An arginine flanked by two valines lies on a strand of the target, offering a positive charge in the middle of a hydrophobic stretch. The site around it also takes in a helix and several loops. The target is a putative Se/S carrier protein-like domain-containing protein from Thermanaerovibrio, possibly just one domain of it, and the binder is a nanobody of 122 residues. All structures and outcomes here come from comparing computed models, and none is measured.

Target sequence: MAGWVYCLFESASEGMMLHRRLREVGLEHHICPSPRHLTESCGIALKMSGELVERALEAASELKLRVRVVESN

Starting nanobody: EVQLQASGGGFVQPGGSLRLSCAASGSTFREVVMGWFRQAPGKEREFVSAILLLRGGRSYYADSVKGRFTISRDNSKNTVYLQMNSLRAEDTATYYCAPTLVNLFRVSYRYWGQGTQVTVSS

Predicted complex (target, then binder):
Amino acid sequence: MAGWVYCLFESASEGMMLHRRLREVGLEHHICPSPRHLTESCGIALKMSGELVERALEAASELKLRVRVVESN
Amino acid sequence: EVQLQASGGGFVQPGGSLRLSCAASGSTFREVVMGWFRQAPGKEREFVSAILLLRGGRSYYADSVKGRFTISRDNSKNTVYLQMNSLRAEDTATYYCAPTLVNLFRVSYRYWGQGTQVTVSS
Repeated sequence: MAGWVYCLFESASEGMMLHRRLREVGLEHHICPSPRHLTESCGIALKMSGELVERALEAASELKLRVRVVESN
Repeated sequence: EVQLQASGGGFVQPGGSLRLSCAASGSTFREVVMGWFRQAPGKEREFVSAILLLRGGRSYYADSVKGRFTISRDNSKNTVYLQMNSLRAEDTATYYCAPTLVNLFRVSYRYWGQGTQVTVSS
């Protein structure tokens, strides 16, 4: 299940909350600008391998964050 | 913004089957998570099922629908289906789809439109 995904947020603070949790648990990801064609999200996204999506979404659920996940170009 | 449109509802007898569809529009990117939720009059919205749209992605089900409902997807399109078998009166509800997974509690109304009505009655 290769490929990259973006985790998108309604606010930068929600994105940073997930970022901090993922750092704590050692999940590889990168903070990056949101893709331009995704105008409905805040300006930051977390980019990660698609194989890590389940673990990232579990972390988001624990934090009660609403996260949208889309495929990278 | 993305809009998800649920369709395929109707009237059905107990024990019958229906197939719901969820199609994405208004977006140039592919969602990785799609979930089904339902709400009966006077009750809170509840999770039904979800699927990860990545190759080999897992499916999730609420305990109340396990073994009766099957979530699936169109590999060439951003469309998700919910096959509902062995329907019961308690499955009567408006069904919605949203780009979220089983462990999220509240889903914003802006993602799923009006929903599709499923009525199971004898």

Residues are numbered sequentially along each chain, not by an antibody scheme. At the start, the nanobody's CDR1 runs along the strand, with R30 and V32 making backbone hydrogen bonds to target E71 and V69. CDR2 meets the helix around target E54, and CDR3 reaches target L57, S61 and E10. Each round makes substitutions in the nanobody and compares the result with the reference, the best design so far.

Round 1 pairs E31->P in CDR1 with R55->G in CDR2 and is predicted to diminish binding. E31 forms a salt bridge with target R68, the strand's arginine, whereas R55 only grazes target M1. Proline removes the charge and constrains the backbone, a plausible cause, but the variant's placement is too uncertain to interpret. The reference stays.

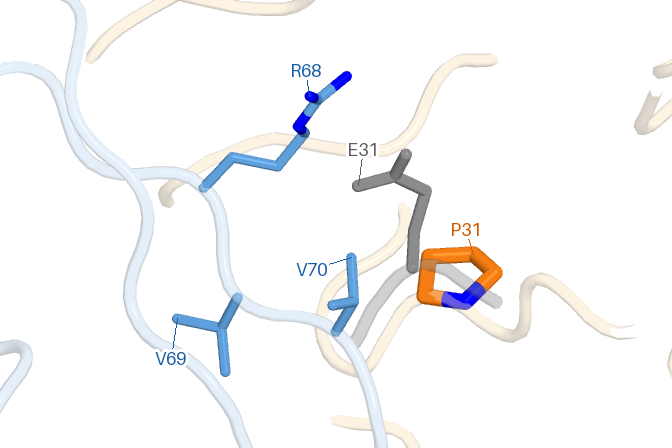
E31->P near target R68, V69 and V70, with the old side chain gray, the new one orange and target residues blue. These views use one predicted model apiece and draw its polar contacts as dashes; a bond that most other predictions lack is treated as absent in the text.

In round 2, F29->M in CDR1 and N103->T in CDR3 score level with the reference and are not kept. Methionine retains the ring's contacts with target H37 and V70 but loses L38. T103 gives up a backbone hydrogen bond to target S61, while nanobody P99 and T100 gain contacts with target R68 and V67, perhaps in compensation.

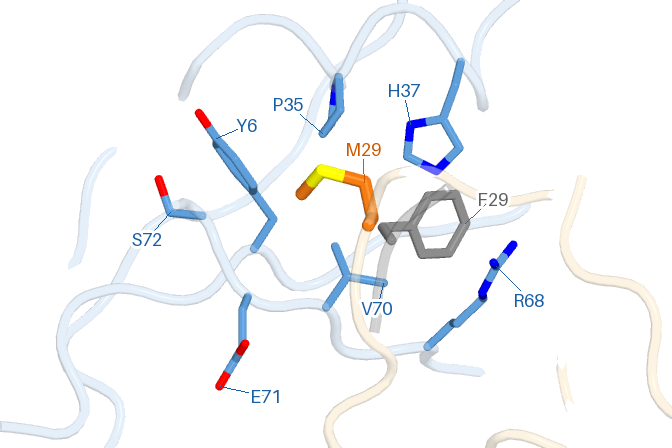
F29->M among target P35, H37 and V70.

Round 3 brings G56->N in CDR2 and R110->K in CDR3, with little change in predicted binding. Neither residue at position 56 holds a steady contact. Lysine preserves the positive charge at 110 and exchanges a salt bridge with target E10 for one with target E40. Both substitutions are dropped.

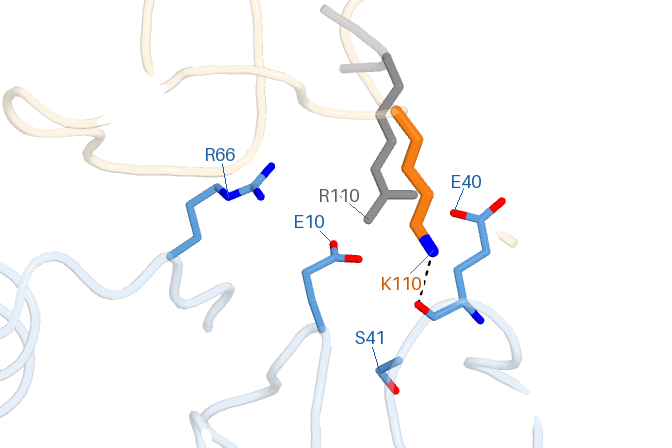
R110->K with target E10 and E40.

Y111->L, alone in round 4, also scores alongside the reference, which is retained. Neither side chain at this CDR3 position engages the target consistently. Nanobody R110 loses its salt bridge with target E10, while nanobody E1 gains one with target R68.

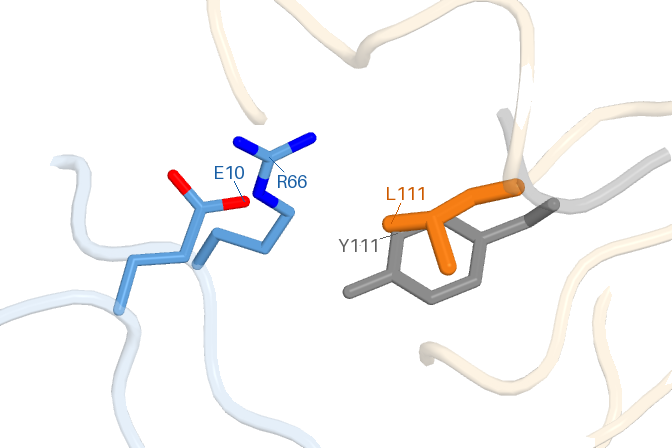
Y111->L with target E10 and R66.

Round 5 combines S27->L in CDR1 with S108->A in CDR3, and predicted binding holds steady. The serines only brush target R68 and R66, respectively, and their replacements find no lasting partner. The bridge from nanobody R110 to target E10 again disappears at no net cost, suggesting that it is dispensable. Neither substitution is adopted.

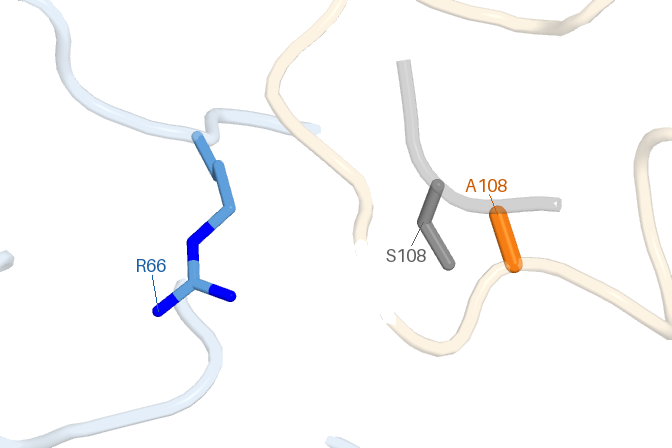
S108->A near target R66.

N103->G, in round 6, is predicted to boost binding and becomes the reference. The backbone hydrogen bond to target S61 goes, as does the R110 bridge, but nanobody P99 now rests against target R68 and T100 bonds to the backbone of target V67. Those gains also accompany threonine in round 2, so they cannot be the whole explanation. Glycine's backbone freedom may let CDR3 settle with less strain.

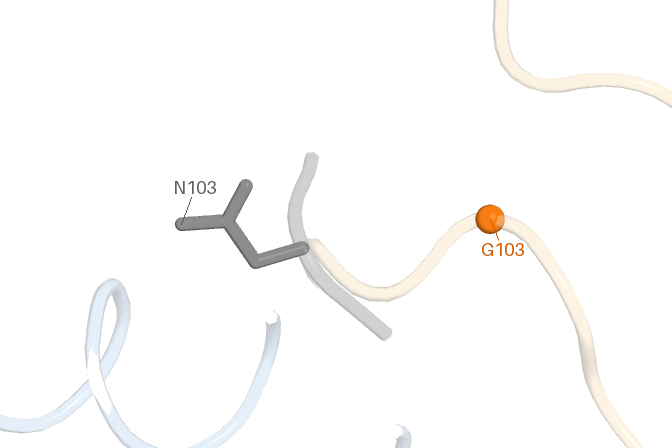
N103->G, with the old binder laid onto the new pose and no target residue close enough to draw.

Round 7 makes F29->Y and, in CDR3, R106->E; the pair scores above the reference and is carried forward. Tyrosine keeps the ring against target P35, L38 and V70 and extends to S72. The charge reversal at 106 trades a salt bridge with target E10 for contact with target R66, a reasonable neighbour for an acid. The pose also shifts: nanobody T28 bonds to target N73, and L101 lies against target R66 and R68 as P99, T100 and Y111 let go. Credit cannot be divided between the substitutions.

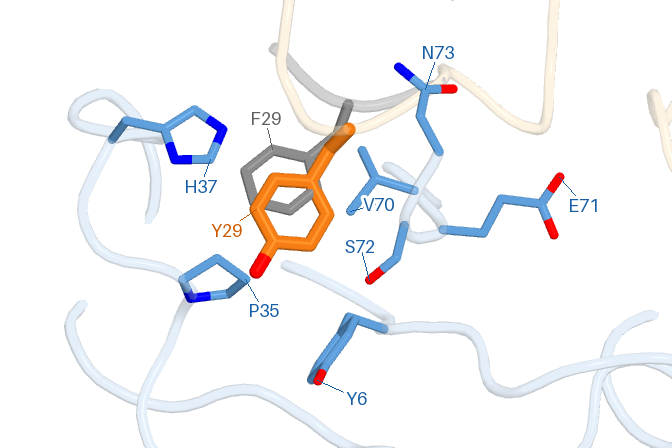
F29->Y among target P35, V70, S72 and N73.

With G26->N in CDR1 and Y109->M in CDR3, round 8 leaves predicted binding about where it is. Position 26 has no stable contact either way. Methionine loses the tyrosine's packing against target E10 and E40, but nanobody P99 and T100 return to the strand, possibly offsetting the loss. The reference stands.

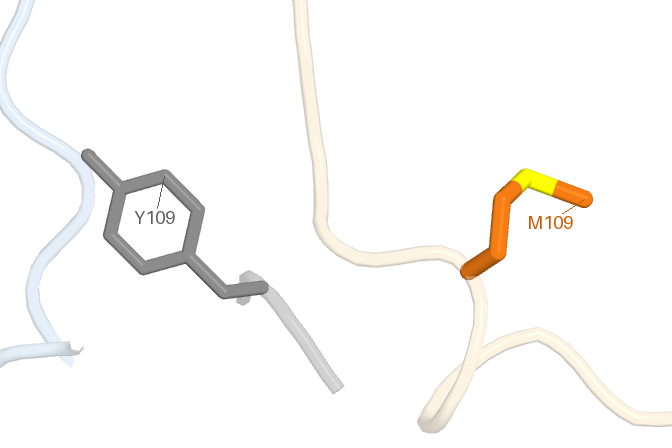
Y109->M, with the old binder laid onto the new pose and no target residue within drawing range.

G56->L and S108->R, in round 9, score below the reference and are discarded. Leucine loses glycine's slight contact with target E54, and arginine only skims target E40. Nanobody L101 moves from target R66 and R68 to target L57. A long positive side chain near target R68 may unsettle CDR3, although the leucine could also be responsible.

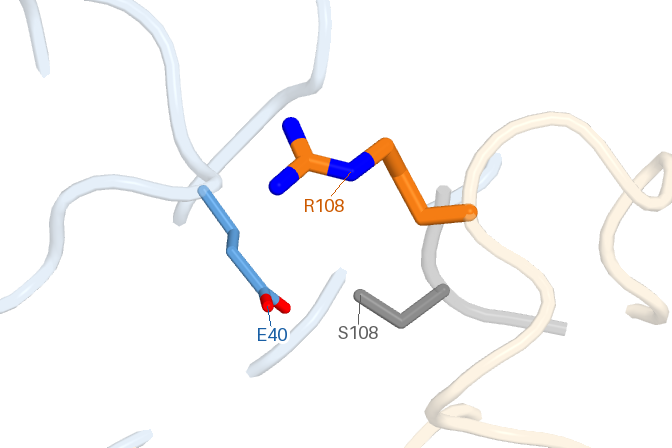
S108->R near target E40, with the old binder laid onto the new pose.

Round 10 introduces G26->S and E31->D, with no appreciable effect on predicted binding. S26 stays clear of the target. Aspartate is one carbon shorter than glutamate yet still forms the salt bridge with target R68, so this position appears to allow some variation in reach. Neither is kept.

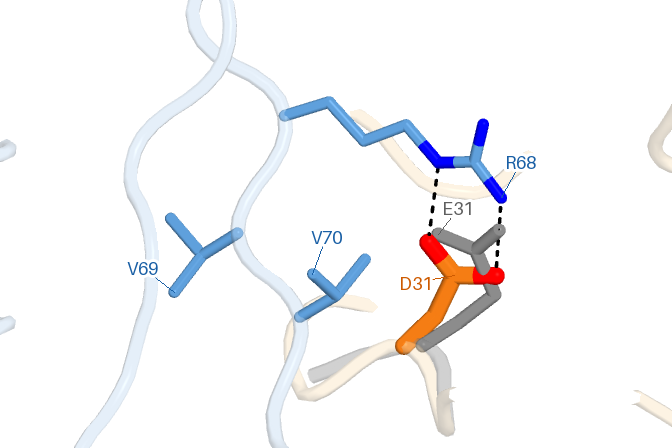
E31->D beside target R68, V69 and V70.

In round 11, L52->V in CDR2 and T100->V in CDR3 are predicted to boost binding, giving a new reference. V52 still touches target E54 but no longer L57. V100, like the threonine, lightly brushes target V67, and it now skims R68 too. These contacts do not explain the gain; valine's preference for an extended backbone might help support the loops.

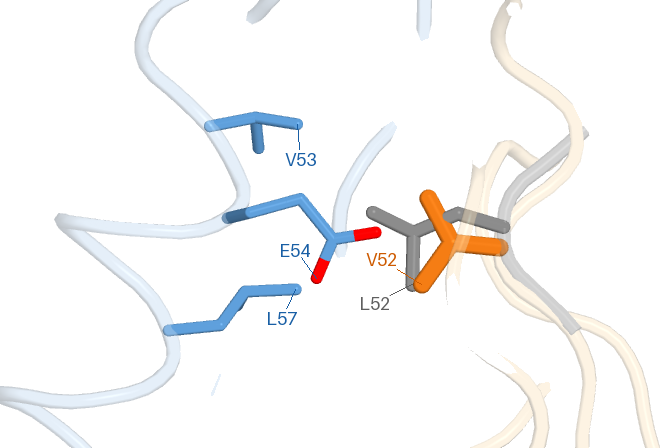
L52->V facing target V53, E54 and L57.

Round 12 makes the single substitution E31->L, which scores far below the reference and is rejected. The salt bridge with target R68 vanishes, and leucine makes only glancing contact with target R68, V69 and V70. Nanobody V33 also loses its hold on target V69. Since aspartate is tolerated, the likely requirement is negative charge, for which a hydrophobic side chain is no substitute even beside two valines.

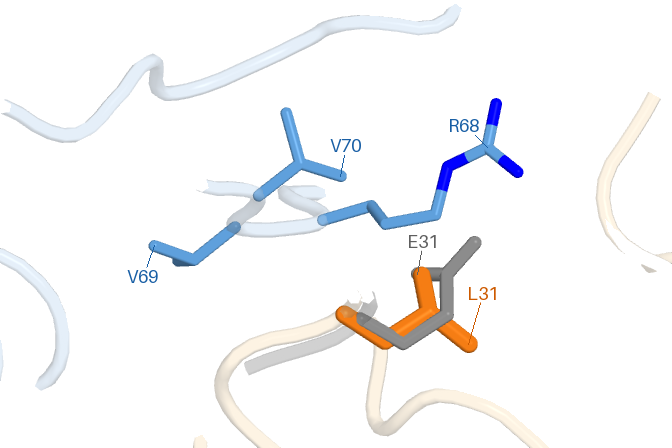
E31->L beside target R68, V69 and V70.

R55->G and R58->T, both in CDR2, are predicted to boost binding in round 13, and both enter the reference. R55 has no steady partner, and G55 just touches target E54. T58 keeps the backbone hydrogen bond that R58 makes to this glutamate, adds a side-chain bond and packs against it. Nanobody G56 contributes a backbone bond too. A short hydroxyl side chain and a more pliable loop seem to cradle the carboxylate better than the arginines do. The result also points toward proline as the problem in round 1.

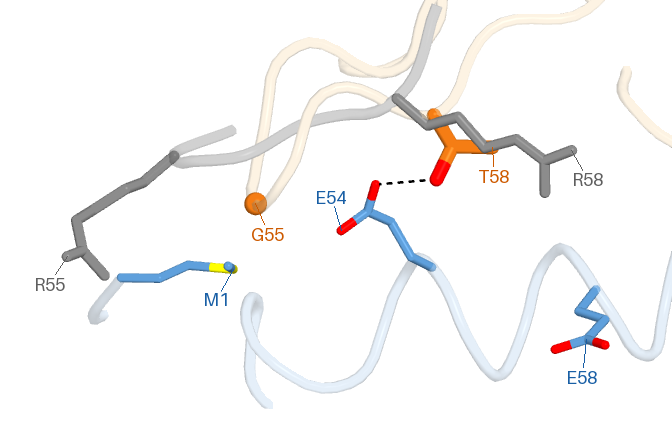
R58->T and R55->G with target M1, E54 and E58.

Round 14, with Y29->M and R110->H, scores about even and leaves the reference in place. Methionine keeps target V70 and S72 and exchanges P35 and L38 for Y6, H37 and E71, so this patch seems to accept a flexible hydrophobic chain as well as a ring. Histidine gives up the salt bridge that R110 now makes with target E40, without an evident penalty.

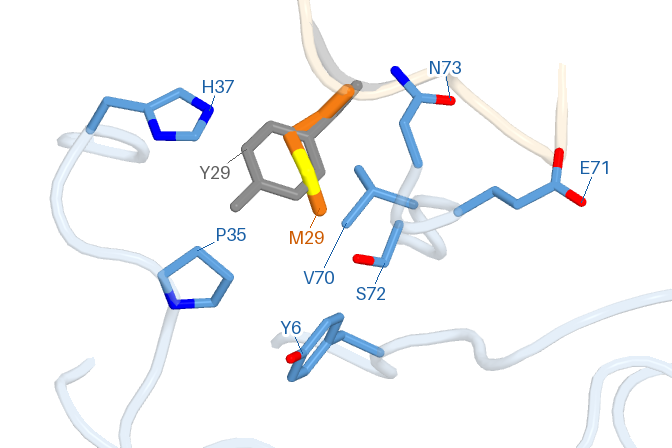
Y29->M among target Y6, H37, V70 and S72.

Predicted binding diminishes in round 15, which joins E31->P to L104->V in CDR3. Valine stays against target R66 as leucine does, and nanobody E106 gains a salt bridge there. Proline, however, loses the bridge to target R68 and merely grazes target V69 and V70. In light of round 12, the missing acid is the likelier cause. The pair is set aside.

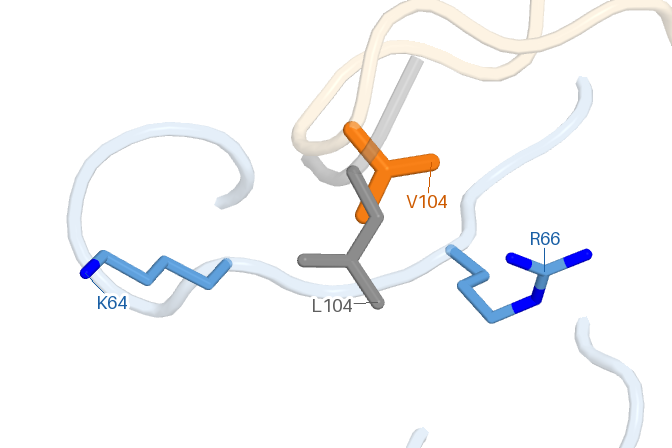
L104->V near target K64 and R66.

Round 16 takes E31->D by itself, and it scores on a par with the reference. The salt bridge with target R68 persists, supporting the inference that charge matters more here than length. Glutamate is retained.

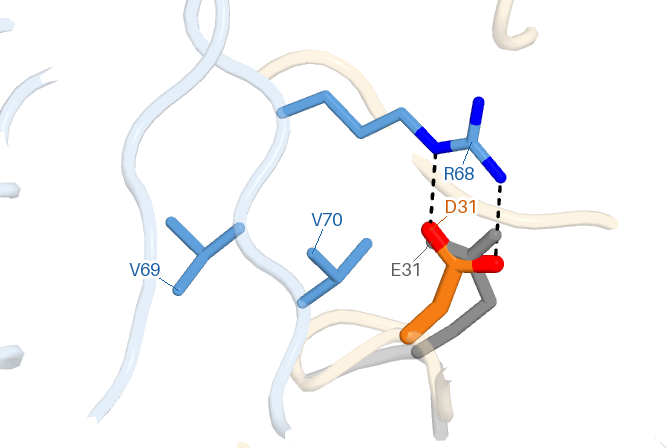
E31->D with target R68, V69 and V70.

S27->R, in round 17, makes no clear difference to predicted binding and is not adopted. Neither side chain has a consistent partner on the target, so the added charge apparently has nothing to act on.

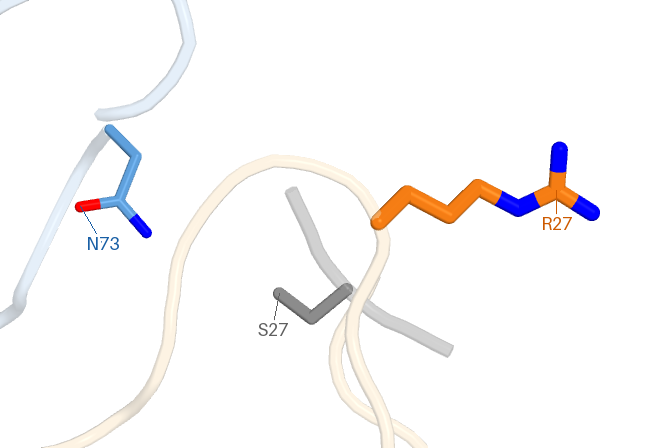
S27->R near target N73.

Round 18 couples L54->M in CDR2 with L104->V and scores much like the reference, which remains. Methionine keeps leucine's contacts with target V53 and E71 and adds V5 and G50, but the wider reach brings no net benefit. V104 again rests on target R66, and its tolerance here further implicates proline in round 15.

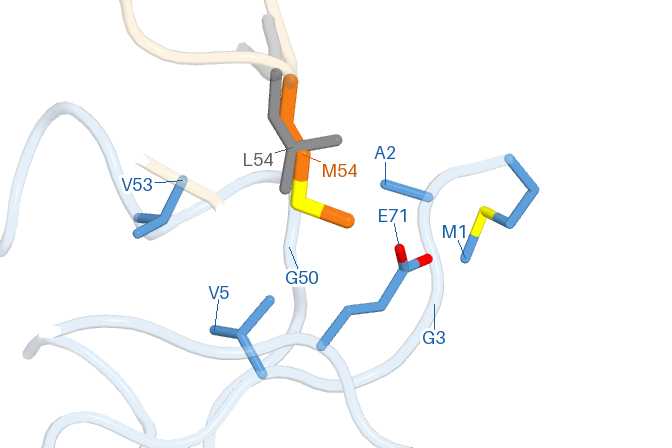
L54->M among target V5, G50, V53 and E71.

In round 19, G56->R and S108->A together score above the reference and are kept. R56 preserves glycine's backbone hydrogen bond to target E54; its charge may complement the glutamate, though no salt bridge appears. A108 packs against target R68, which serine only brushes. Alanine offers no gain in round 5, before the pose shifts, so either the context matters or the arginine supplies the benefit.

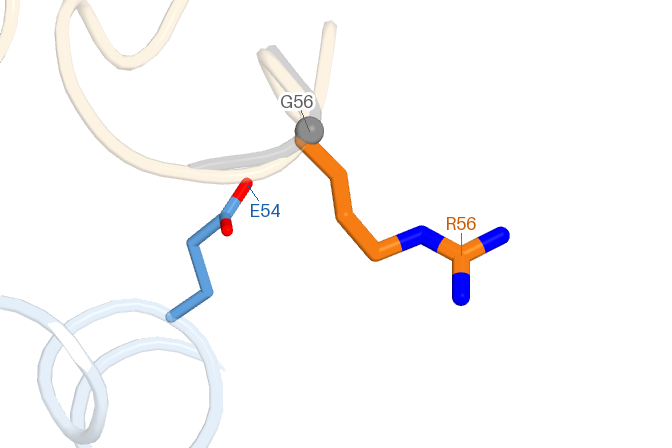
G56->R beside target E54.

This last reference is the best design overall. It carries F29->Y, L52->V, R55->G, G56->R, R58->T, T100->V, N103->G, R106->E and S108->A, and it scores far above the start, with a confidently modelled interface.

Final nanobody: EVQLQASGGGFVQPGGSLRLSCAASGSTYREVVMGWFRQAPGKEREFVSAIVLLGRGTSYYADSVKGRFTISRDNSKNTVYLQMNSLRAEDTATYYCAPVLVGLFEVAYRYWGQGTQVTVSS

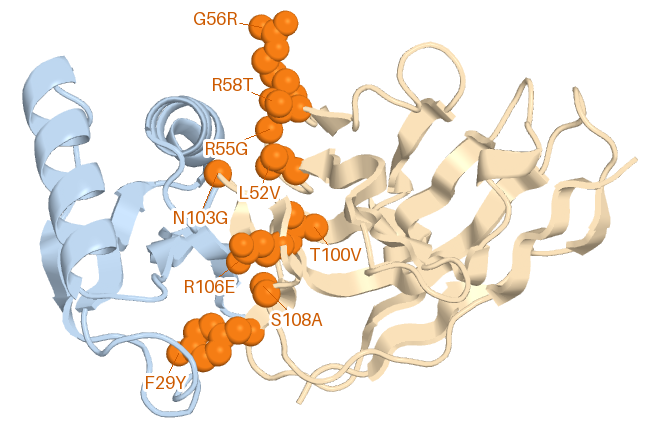
The final complex, with the target pale blue, the binder pale orange and side chains that differ from the start as orange spheres.

The predictions favor a binder that follows the target's strand, with backbone hydrogen bonds from nanobody positions 102, 32, 30 and 28 to target V67, V69, E71 and N73. The clearest side-chain preference is an acid at nanobody position 31, either glutamate or aspartate, facing target R68. Position 29 suits a large aromatic or hydrophobic residue against target V70 and the nearby loop, while nanobody R30 pairs with target E71.

On the helix, the models favor surrounding target E54 with backbone hydrogen bonds from nanobody positions 56 to 58 and a threonine hydroxyl at 58, with leucine or methionine at nanobody position 54 covering target V53. In CDR3 they favor glycine at 103 and aliphatic residues at 101, 104 and 108 against target R66 and R68. Substitutions at nanobody positions 26, 27, 110 and 111 offer little predicted return. The things to avoid are leucine or proline in place of the acid at 31 and, less certainly, leucine at 56 combined with arginine at 108.